# Minibinder design against an EexN family lipoprotein

The binder covers a mostly helical surface on an EexN family lipoprotein from Enterobacteriaceae. The target's C-terminal helix supplies much of it, mixing hydrophobic side chains with lysines and an arginine, while neighboring helices and a short loop add polar and charged groups.

Target sequence: MKSLKYILMGITVLTAAACNAEPEVKTAEWYMQHHDEVLAKYKECKAAQDNSYGGTGYSDDCKNVLKASNQIKDPDFIKALNKVRLEYAKEILNK

The starting design is a 77-residue minibinder that meets this surface mainly through its helices 1 and 4.

Starting sequence: NREKEKKEALEKTEKVFEELSKIGNSKEETRKVVEELFKKFPKLAKMMELLLGVDLTELSANELMNKVVDFVVEIAQ

Co-folded model of the target and the binder:
């Protein structure tokens, strides 16, 4: 949140004050190269998708996380993701 | 008895999750596991296809695991 805003604030006032404090959005291609970030965010993003109306009303960052989670082919990543998926499913079953 | 059947279905779903987590992303191995699922738990398999609206034998392992999570969410409401 803090790292990129100061670079641009001094130059373009037209970005408007970030009164909405929008979350940083990374691309799905970025997440394809940062597997640890996908694993760390999966449960939050999956929960946001599952709690959204119609399954689409959640952040673009999370849409990119979930898209990358389905496209990464690394077997070690897939095994790690499936453990996170199992953890998520168990949390739902307990609530 | 419906709550008992639902709990049993979810427990069986967890065991299926564990088996699928071992096969990586091979579509051929996924099809074999799905076929065994249909033999072992035919009611569960039918419920999953009905609820998810997909042919489970056409999915890769990664796609299937994603759909199994969706199944858990749907029935745990």
């Amino acid at each position: 949140m803090k790292s990129l805003k100061y670079i641009l604030m001094g130059i373009t006032v037209l970005t408007a004050a970030a009164c909405n404090a929008e979350p940083e959005v990374k691309t799905a291609e970025w997440y394809m190269q940062h597997h640890d970030e996908v694993l760390a965010k999966y449960k939050e993003c999956k929960a946001a998708q599952d709690n959204s109306y119609g399954g689409t009303g959640y952040s673009d960052d999370c849409k990119n996380v979930l898209k990358a989670s389905n496209q990464i082919k690394d077997p070690d990543f897939i095994k790690a993701l499936n453990k996170v998926r199992l953890e998520y499913a168990k949390e739902i079953l307990n609530k | 008895n419906r709550e008992k059947e639902k709990k049993e279905a979810l427990e069986k779903t967890e065991k299926v999750f564990e088996e699928l987590s071992k096969i990586g992303n091979s579509k051929e191995e996924t099809r074999k596991v799905v076929e065994e699922l249909f033999k072992k738990f035919p009611k569960l398999a039918k419920m999953m296809e009905l609820l998810l609206g997909v042919d489970l034998t056409e999915l890769s392992a990664n796609e299937l695991m994603n759909k199994v999570v969706d199944f858990v969410v749907e029935i745990a409401q």

All structures and binding outcomes here are computed, and none has been measured. Each step makes one or two substitutions in the running best and is compared with it.

## The polar side of helix 4 and the face of helix 1

Step 1 changes E to K at position 19 and N to S at position 66. Together they raise predicted affinity, and the variant becomes the running best. Binder position 19, in helix 1, has no steady target contact with either side chain. In helix 4, N66 only grazes the target's Y42, K46, N70 and R85, whereas the shorter S66 makes a hydrogen bond to N70. The binder's E14 stops packing against target L86. A small hydroxyl may suit this polar spot, but neither substitution is tested alone, so the gain belongs to the pair.

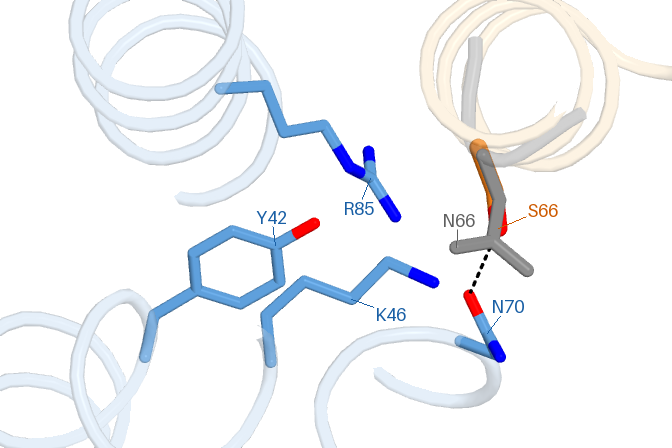
N to S at binder position 66 beside target Y42, K46, N70 and R85, with the old side chain gray, the new one orange and target residues blue. These views use one predicted model apiece and draw its polar contacts as dashes; a bond that most other predictions lack is treated as absent in the text.

Step 2 changes L to N at position 10, in helix 1. Predicted binding worsens, and L10 stays. Both side chains lie against the target's L93, but a polar amide is probably a poorer partner for leucine than another leucine is. Farther away, the binder's N25 loses its packing against target I78.

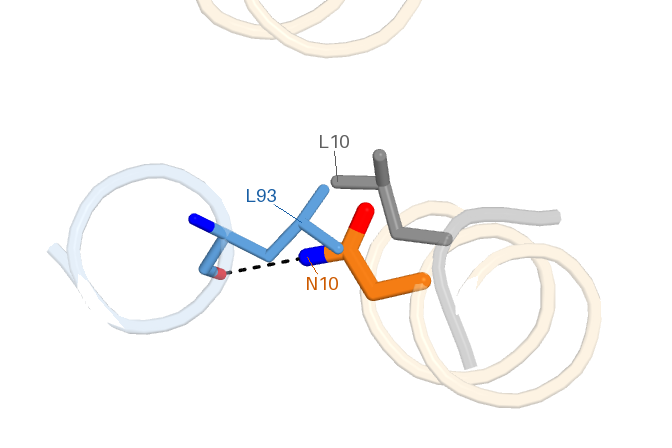
L to N at binder position 10, with target L93.

Step 3 changes F to H at position 17, also in helix 1. This variant is predicted to bind better and is carried forward. F17 rests on the target's R85, L86 and A89; H17 keeps L86 but otherwise lies against N82 and K83. A smaller ring with polar nitrogens plausibly suits those polar neighbors. The helix also gains contacts nearer its start, where binder K6 and A9 meet target L93 and binder L10 meets target K90.

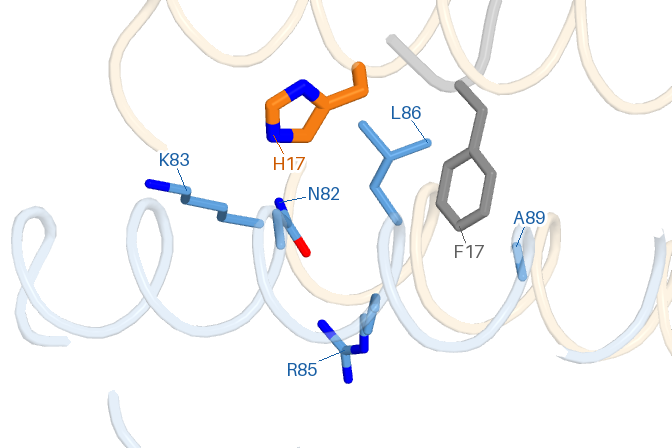
F to H at binder position 17, with target N82, K83, R85, L86 and A89.

## The target's C-terminal helix and its margins

Step 4 changes K to R at position 6 and M to K at position 65. With these, the binder may well bind far less avidly, and both are discarded. In the running best, K6 in helix 1 touches the target's L93, and M65 in helix 4 packs against its N82, R85 and L86. The variant cannot be placed reliably on the target, so its contacts are unknown. Replacing a hydrophobic methionine with a positive charge beside R85 is a plausible cause, though the arginine at position 6 may contribute.

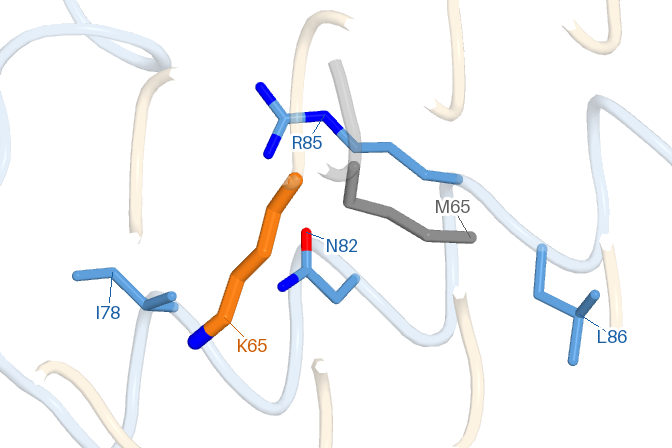
M to K at binder position 65, with the variant laid onto the earlier design's pose near target I78, N82, R85 and L86.

Step 5 changes N to S at position 25, in the loop after helix 1. Versus the running best, this variant is probably the weaker binder, so N25 remains. Asparagine packs against the target's I78, while serine only brushes P75 and I78. The shorter side chain seems to lack the reach to cover this hydrophobic patch.

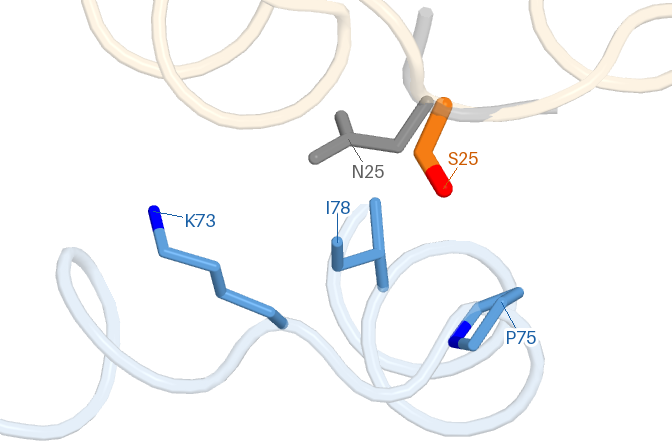
N to S at binder position 25, with target K73, P75 and I78.

Step 6 changes I to A at position 23 and V to N at position 73. The modeled complex suggests that the pair greatly loosens binding, and neither is kept. Binder loop position 23 has no steady target contact before or after, and position 73 in helix 4 lies against target D50 as either valine or asparagine. These contacts do not explain the loss. Both substitutions remove hydrophobic bulk, which might disturb the binder's own packing, but their effects cannot be separated.

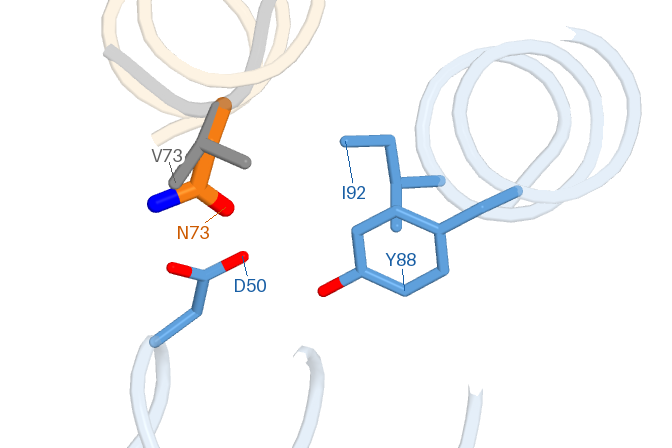
V to N at binder position 73, with target D50, Y88 and I92.

Step 7 changes E to K at position 14 and V to A at position 69. The combination sharply lowers predicted affinity and is set aside. In the running best, E14 packs against the target's K90 and forms a salt bridge with it, while V69 in helix 4 sits on the target's R85 and Y88. No dependable complex emerges for the variant. Lysine would put like charges together and alanine would shrink a hydrophobic contact, so either could be responsible.

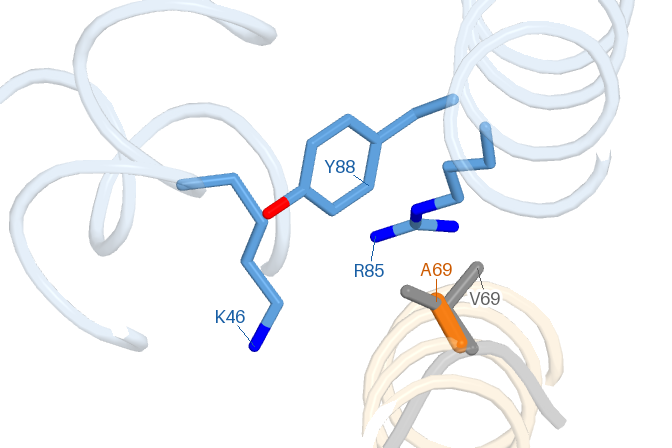
V to A at binder position 69, with target K46, R85 and Y88.

## Helix 4 and the loop leading into it

Step 8 changes S to T at position 66. Predicted binding worsens greatly, and serine stays. In the current running best, S66 makes only light contact with the target's N70 and R85. Threonine hydrogen bonds to both, but the backbone of binder A61 loses its hydrogen bond to target N82. The extra methyl group may nudge helix 4 out of place. New hydrogen bonds at one position need not improve the interface as a whole.

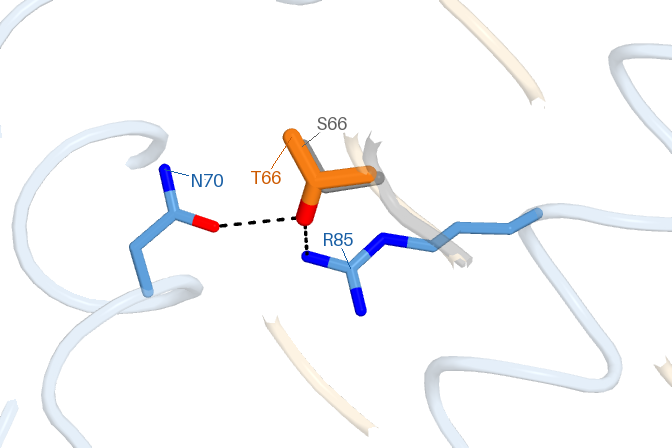
S to T at binder position 66, with target N70 and R85.

Step 9 changes A to S at position 61, at the start of helix 4. The variant shows no clear gain or loss in predicted binding, and the running best keeps alanine. A61 already hydrogen bonds to the target's N82 through its backbone, and S61 bonds to the same residue. The hydroxyl apparently adds little to an existing link.

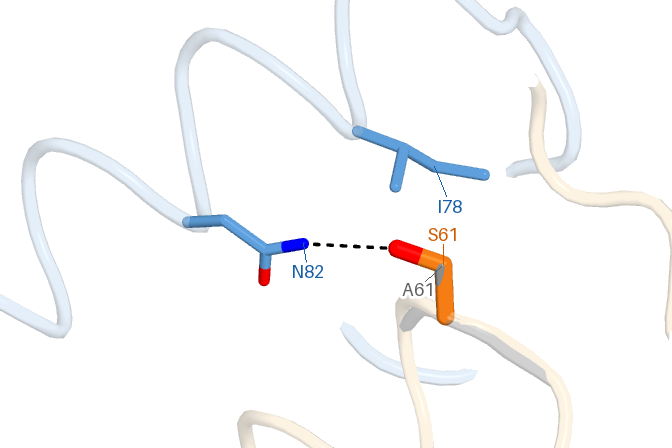
A to S at binder position 61, with target I78 and N82.

Step 10 changes V to E at position 69. With it, the binder may well hold the target far less tightly, and V69 is retained. Valine's packing against the target's R85 and Y88 gives way to a model with no trustworthy placement. Glutamate might look like a partner for R85, but this spot probably needs a nonpolar surface against the tyrosine ring and the arginine's carbon chain.

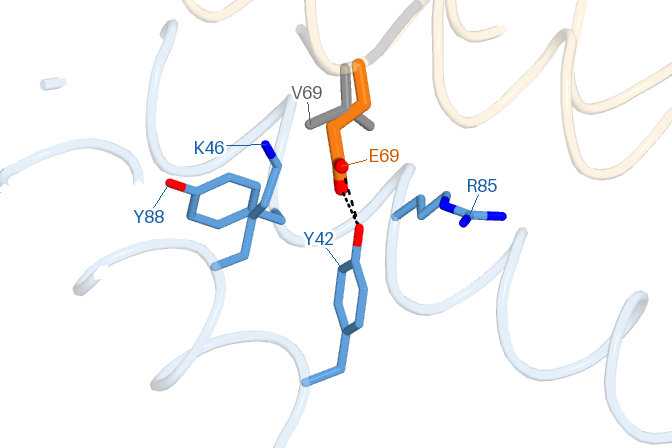
V to E at binder position 69, with target Y42, K46, R85 and Y88.

Step 11 changes S to D at position 60, in the loop before helix 4. This variant is probably a much stronger binder than the running best, and replaces it. S60 has no steady target contact, whereas D60 forms a salt bridge with the target's K73. The backbones of binder L20 and I23 also gain hydrogen bonds to target K79. The acid likely supplies a missing partner for K73 without sacrificing any packing, and may help seat the neighboring part of the binder.

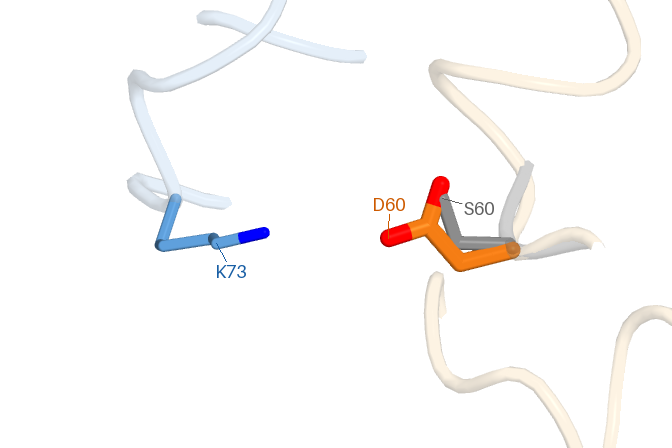
S to D at binder position 60, with target K73.

Step 12 changes N to D at position 62, in helix 4. The modeled complex points to much looser binding, so N62 stays. Asparagine packs against the target's I78, hydrogen bonds to the backbone of its S69, and bonds to its R85 through both side chain and backbone. Aspartate keeps the I78 packing and the backbone bond to R85, and makes a salt bridge with that arginine. However, the S69 bond disappears, as does the link from binder L20 to target K79. Asparagine's amide can donate a hydrogen bond where a carboxylate cannot, which may matter more here than charge pairing.

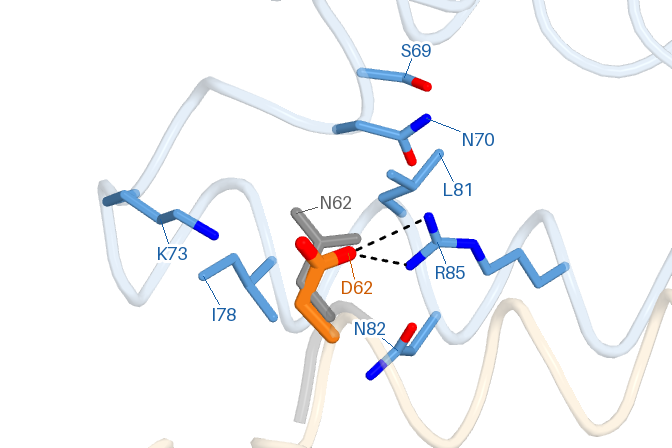
N to D at binder position 62, with target S69, N70, K73, I78, L81, N82 and R85.

## Both binder helices along the target's C-terminal helix

Step 13 changes V to T at position 72, in helix 4. It lowers predicted affinity and is not adopted. V72 packs against the target's A89, I92 and L93, while T72 retains only L93. Its neighbors rearrange too: binder V69 trades target Y88 for A89, and binder V73 trades target D50 for I92. Threonine has nearly the shape of valine, so the likely problem is a hydroxyl facing a hydrophobic patch.

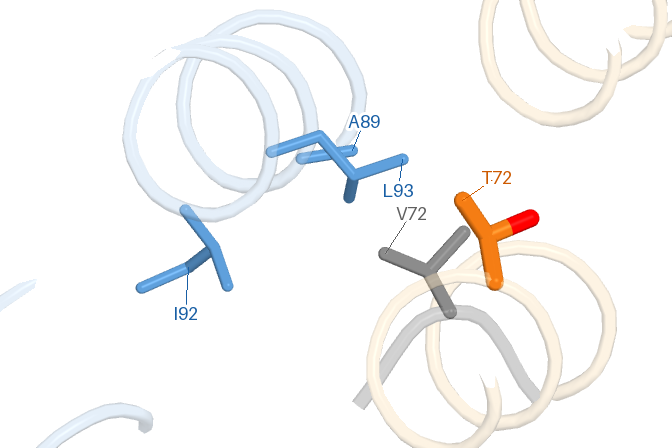
V to T at binder position 72, with target A89, I92 and L93.

Step 14 changes E to P at position 14. Predicted binding falls steeply, and glutamate stays. The packing and salt bridge with the target's K90 vanish, leaving proline in glancing contact with its L86. Binder H17 also loses target K83, and binder L20 and I23 lose their backbone bonds to target K79. Proline lacks a backbone NH and tends to bend helices, so it may distort helix 1 as well as removing the charge.

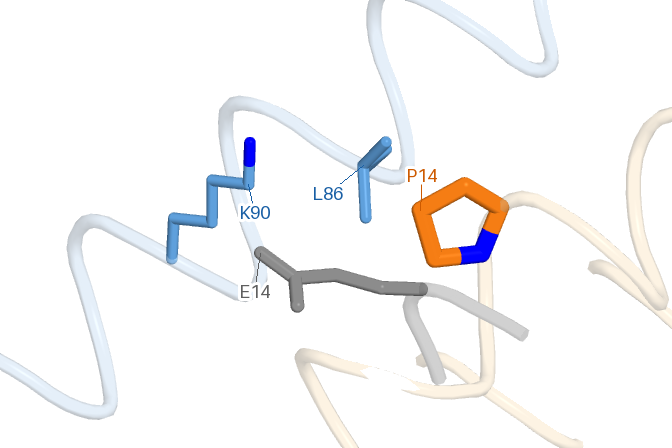
E to P at binder position 14, with target L86 and K90.

Step 15 changes V to I at position 69 and V to Y at position 72. The variant is predicted to bind far worse and is dropped. The two valines normally cover the target's R85, Y88, A89, I92 and L93, but with the larger side chains no reliable pose is found. Crowding is a reasonable guess, although the paired change leaves open whether isoleucine alone would fit.

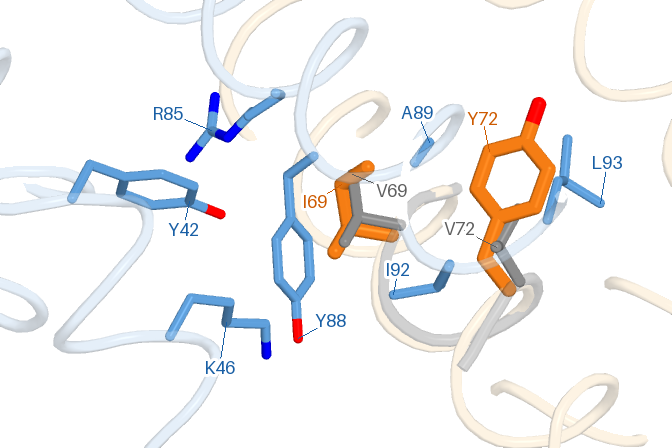
V to I at binder position 69 and V to Y at position 72, with target Y42, K46, R85, Y88, A89, I92 and L93.

Step 16 changes V to A at position 69, this time alone. The binder may well bind far less avidly, and valine is kept. Once again the complex cannot be modeled with confidence. A lone methyl group probably cannot fill the space against the target's R85 and Y88. This substitution could account for step 7 by itself, so the effect of lysine at binder position 14 remains unknown.

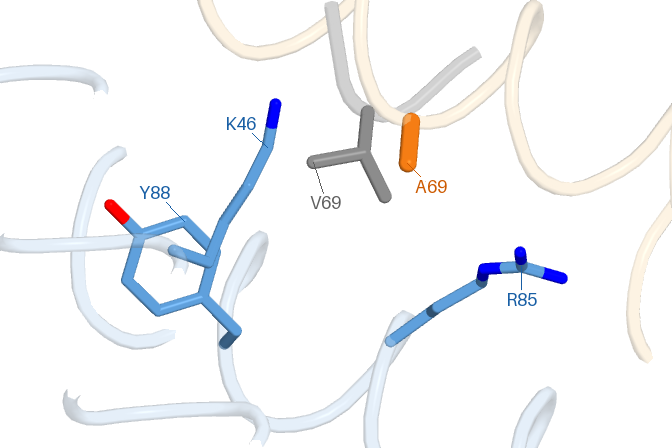
V to A at binder position 69, with target K46, R85 and Y88.

Step 17 changes L to N at position 20, in helix 1. Versus the running best, this variant is probably a much weaker binder, and it is discarded. L20 hydrogen bonds to the target's K79 through its backbone, while N20 has no steady target contact. The pose shifts, binder K6 leaves target L93, and binder L10 leaves both K90 and L93. Since asparagine offers the same backbone, the leucine side chain may work by holding helix 1 in position within the binder.

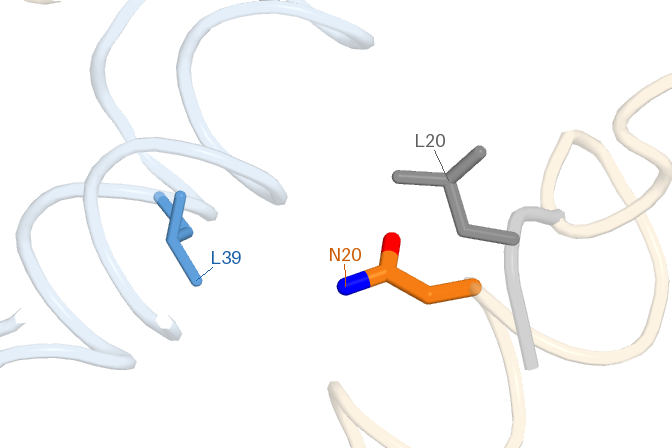
L to N at binder position 20, with the old binder laid onto the new pose and target L39 drawn.

## What this target wants from a binder

The overall best is the design from step 11. It carries H at position 17, K at 19, D at 60 and S at 66. Its interface is modeled with confidence, and it is predicted to bind far better than the starting design.

Final sequence: NREKEKKEALEKTEKVHEKLSKIGNSKEETRKVVEELFKKFPKLAKMMELLLGVDLTELDANELMSKVVDFVVEIAQ

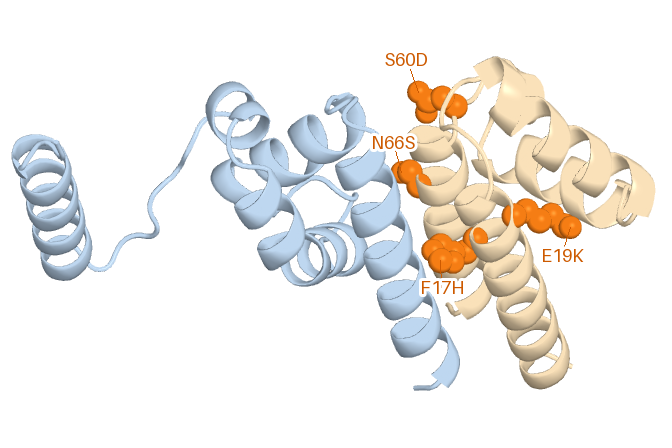
The whole final complex, with the target pale blue, the binder pale orange and the side chains that differ from the start as orange spheres.

The predictions favor compact hydrophobic side chains along the target's C-terminal helix: binder V69 against R85 and Y88, V72 against A89, I92 and L93, and L10 against K90 and L93. Binder M65 covers target N82, R85 and L86, though it is never varied alone. Nearby, histidine is preferred to phenylalanine at binder position 17, facing target N82, K83 and L86.

Around that core, the models favor acids at binder positions 60 and 14, paired with target K73 and K90. Binder position 62 does better with a neutral amide that can reach the backbone of target S69. Binder L20 and N25 appear to support the edge at target I78 and K79. Serine is preferred to threonine at position 66, while position 61 accepts alanine or serine.

The predictions disfavor polar replacements at binder positions 10, 20 and 72, a shorter side chain at 25, and proline at 14. They also argue against shrinking V69, enlarging both central valines together, or placing an acid at 62 or 69 simply because the target's R85 is close.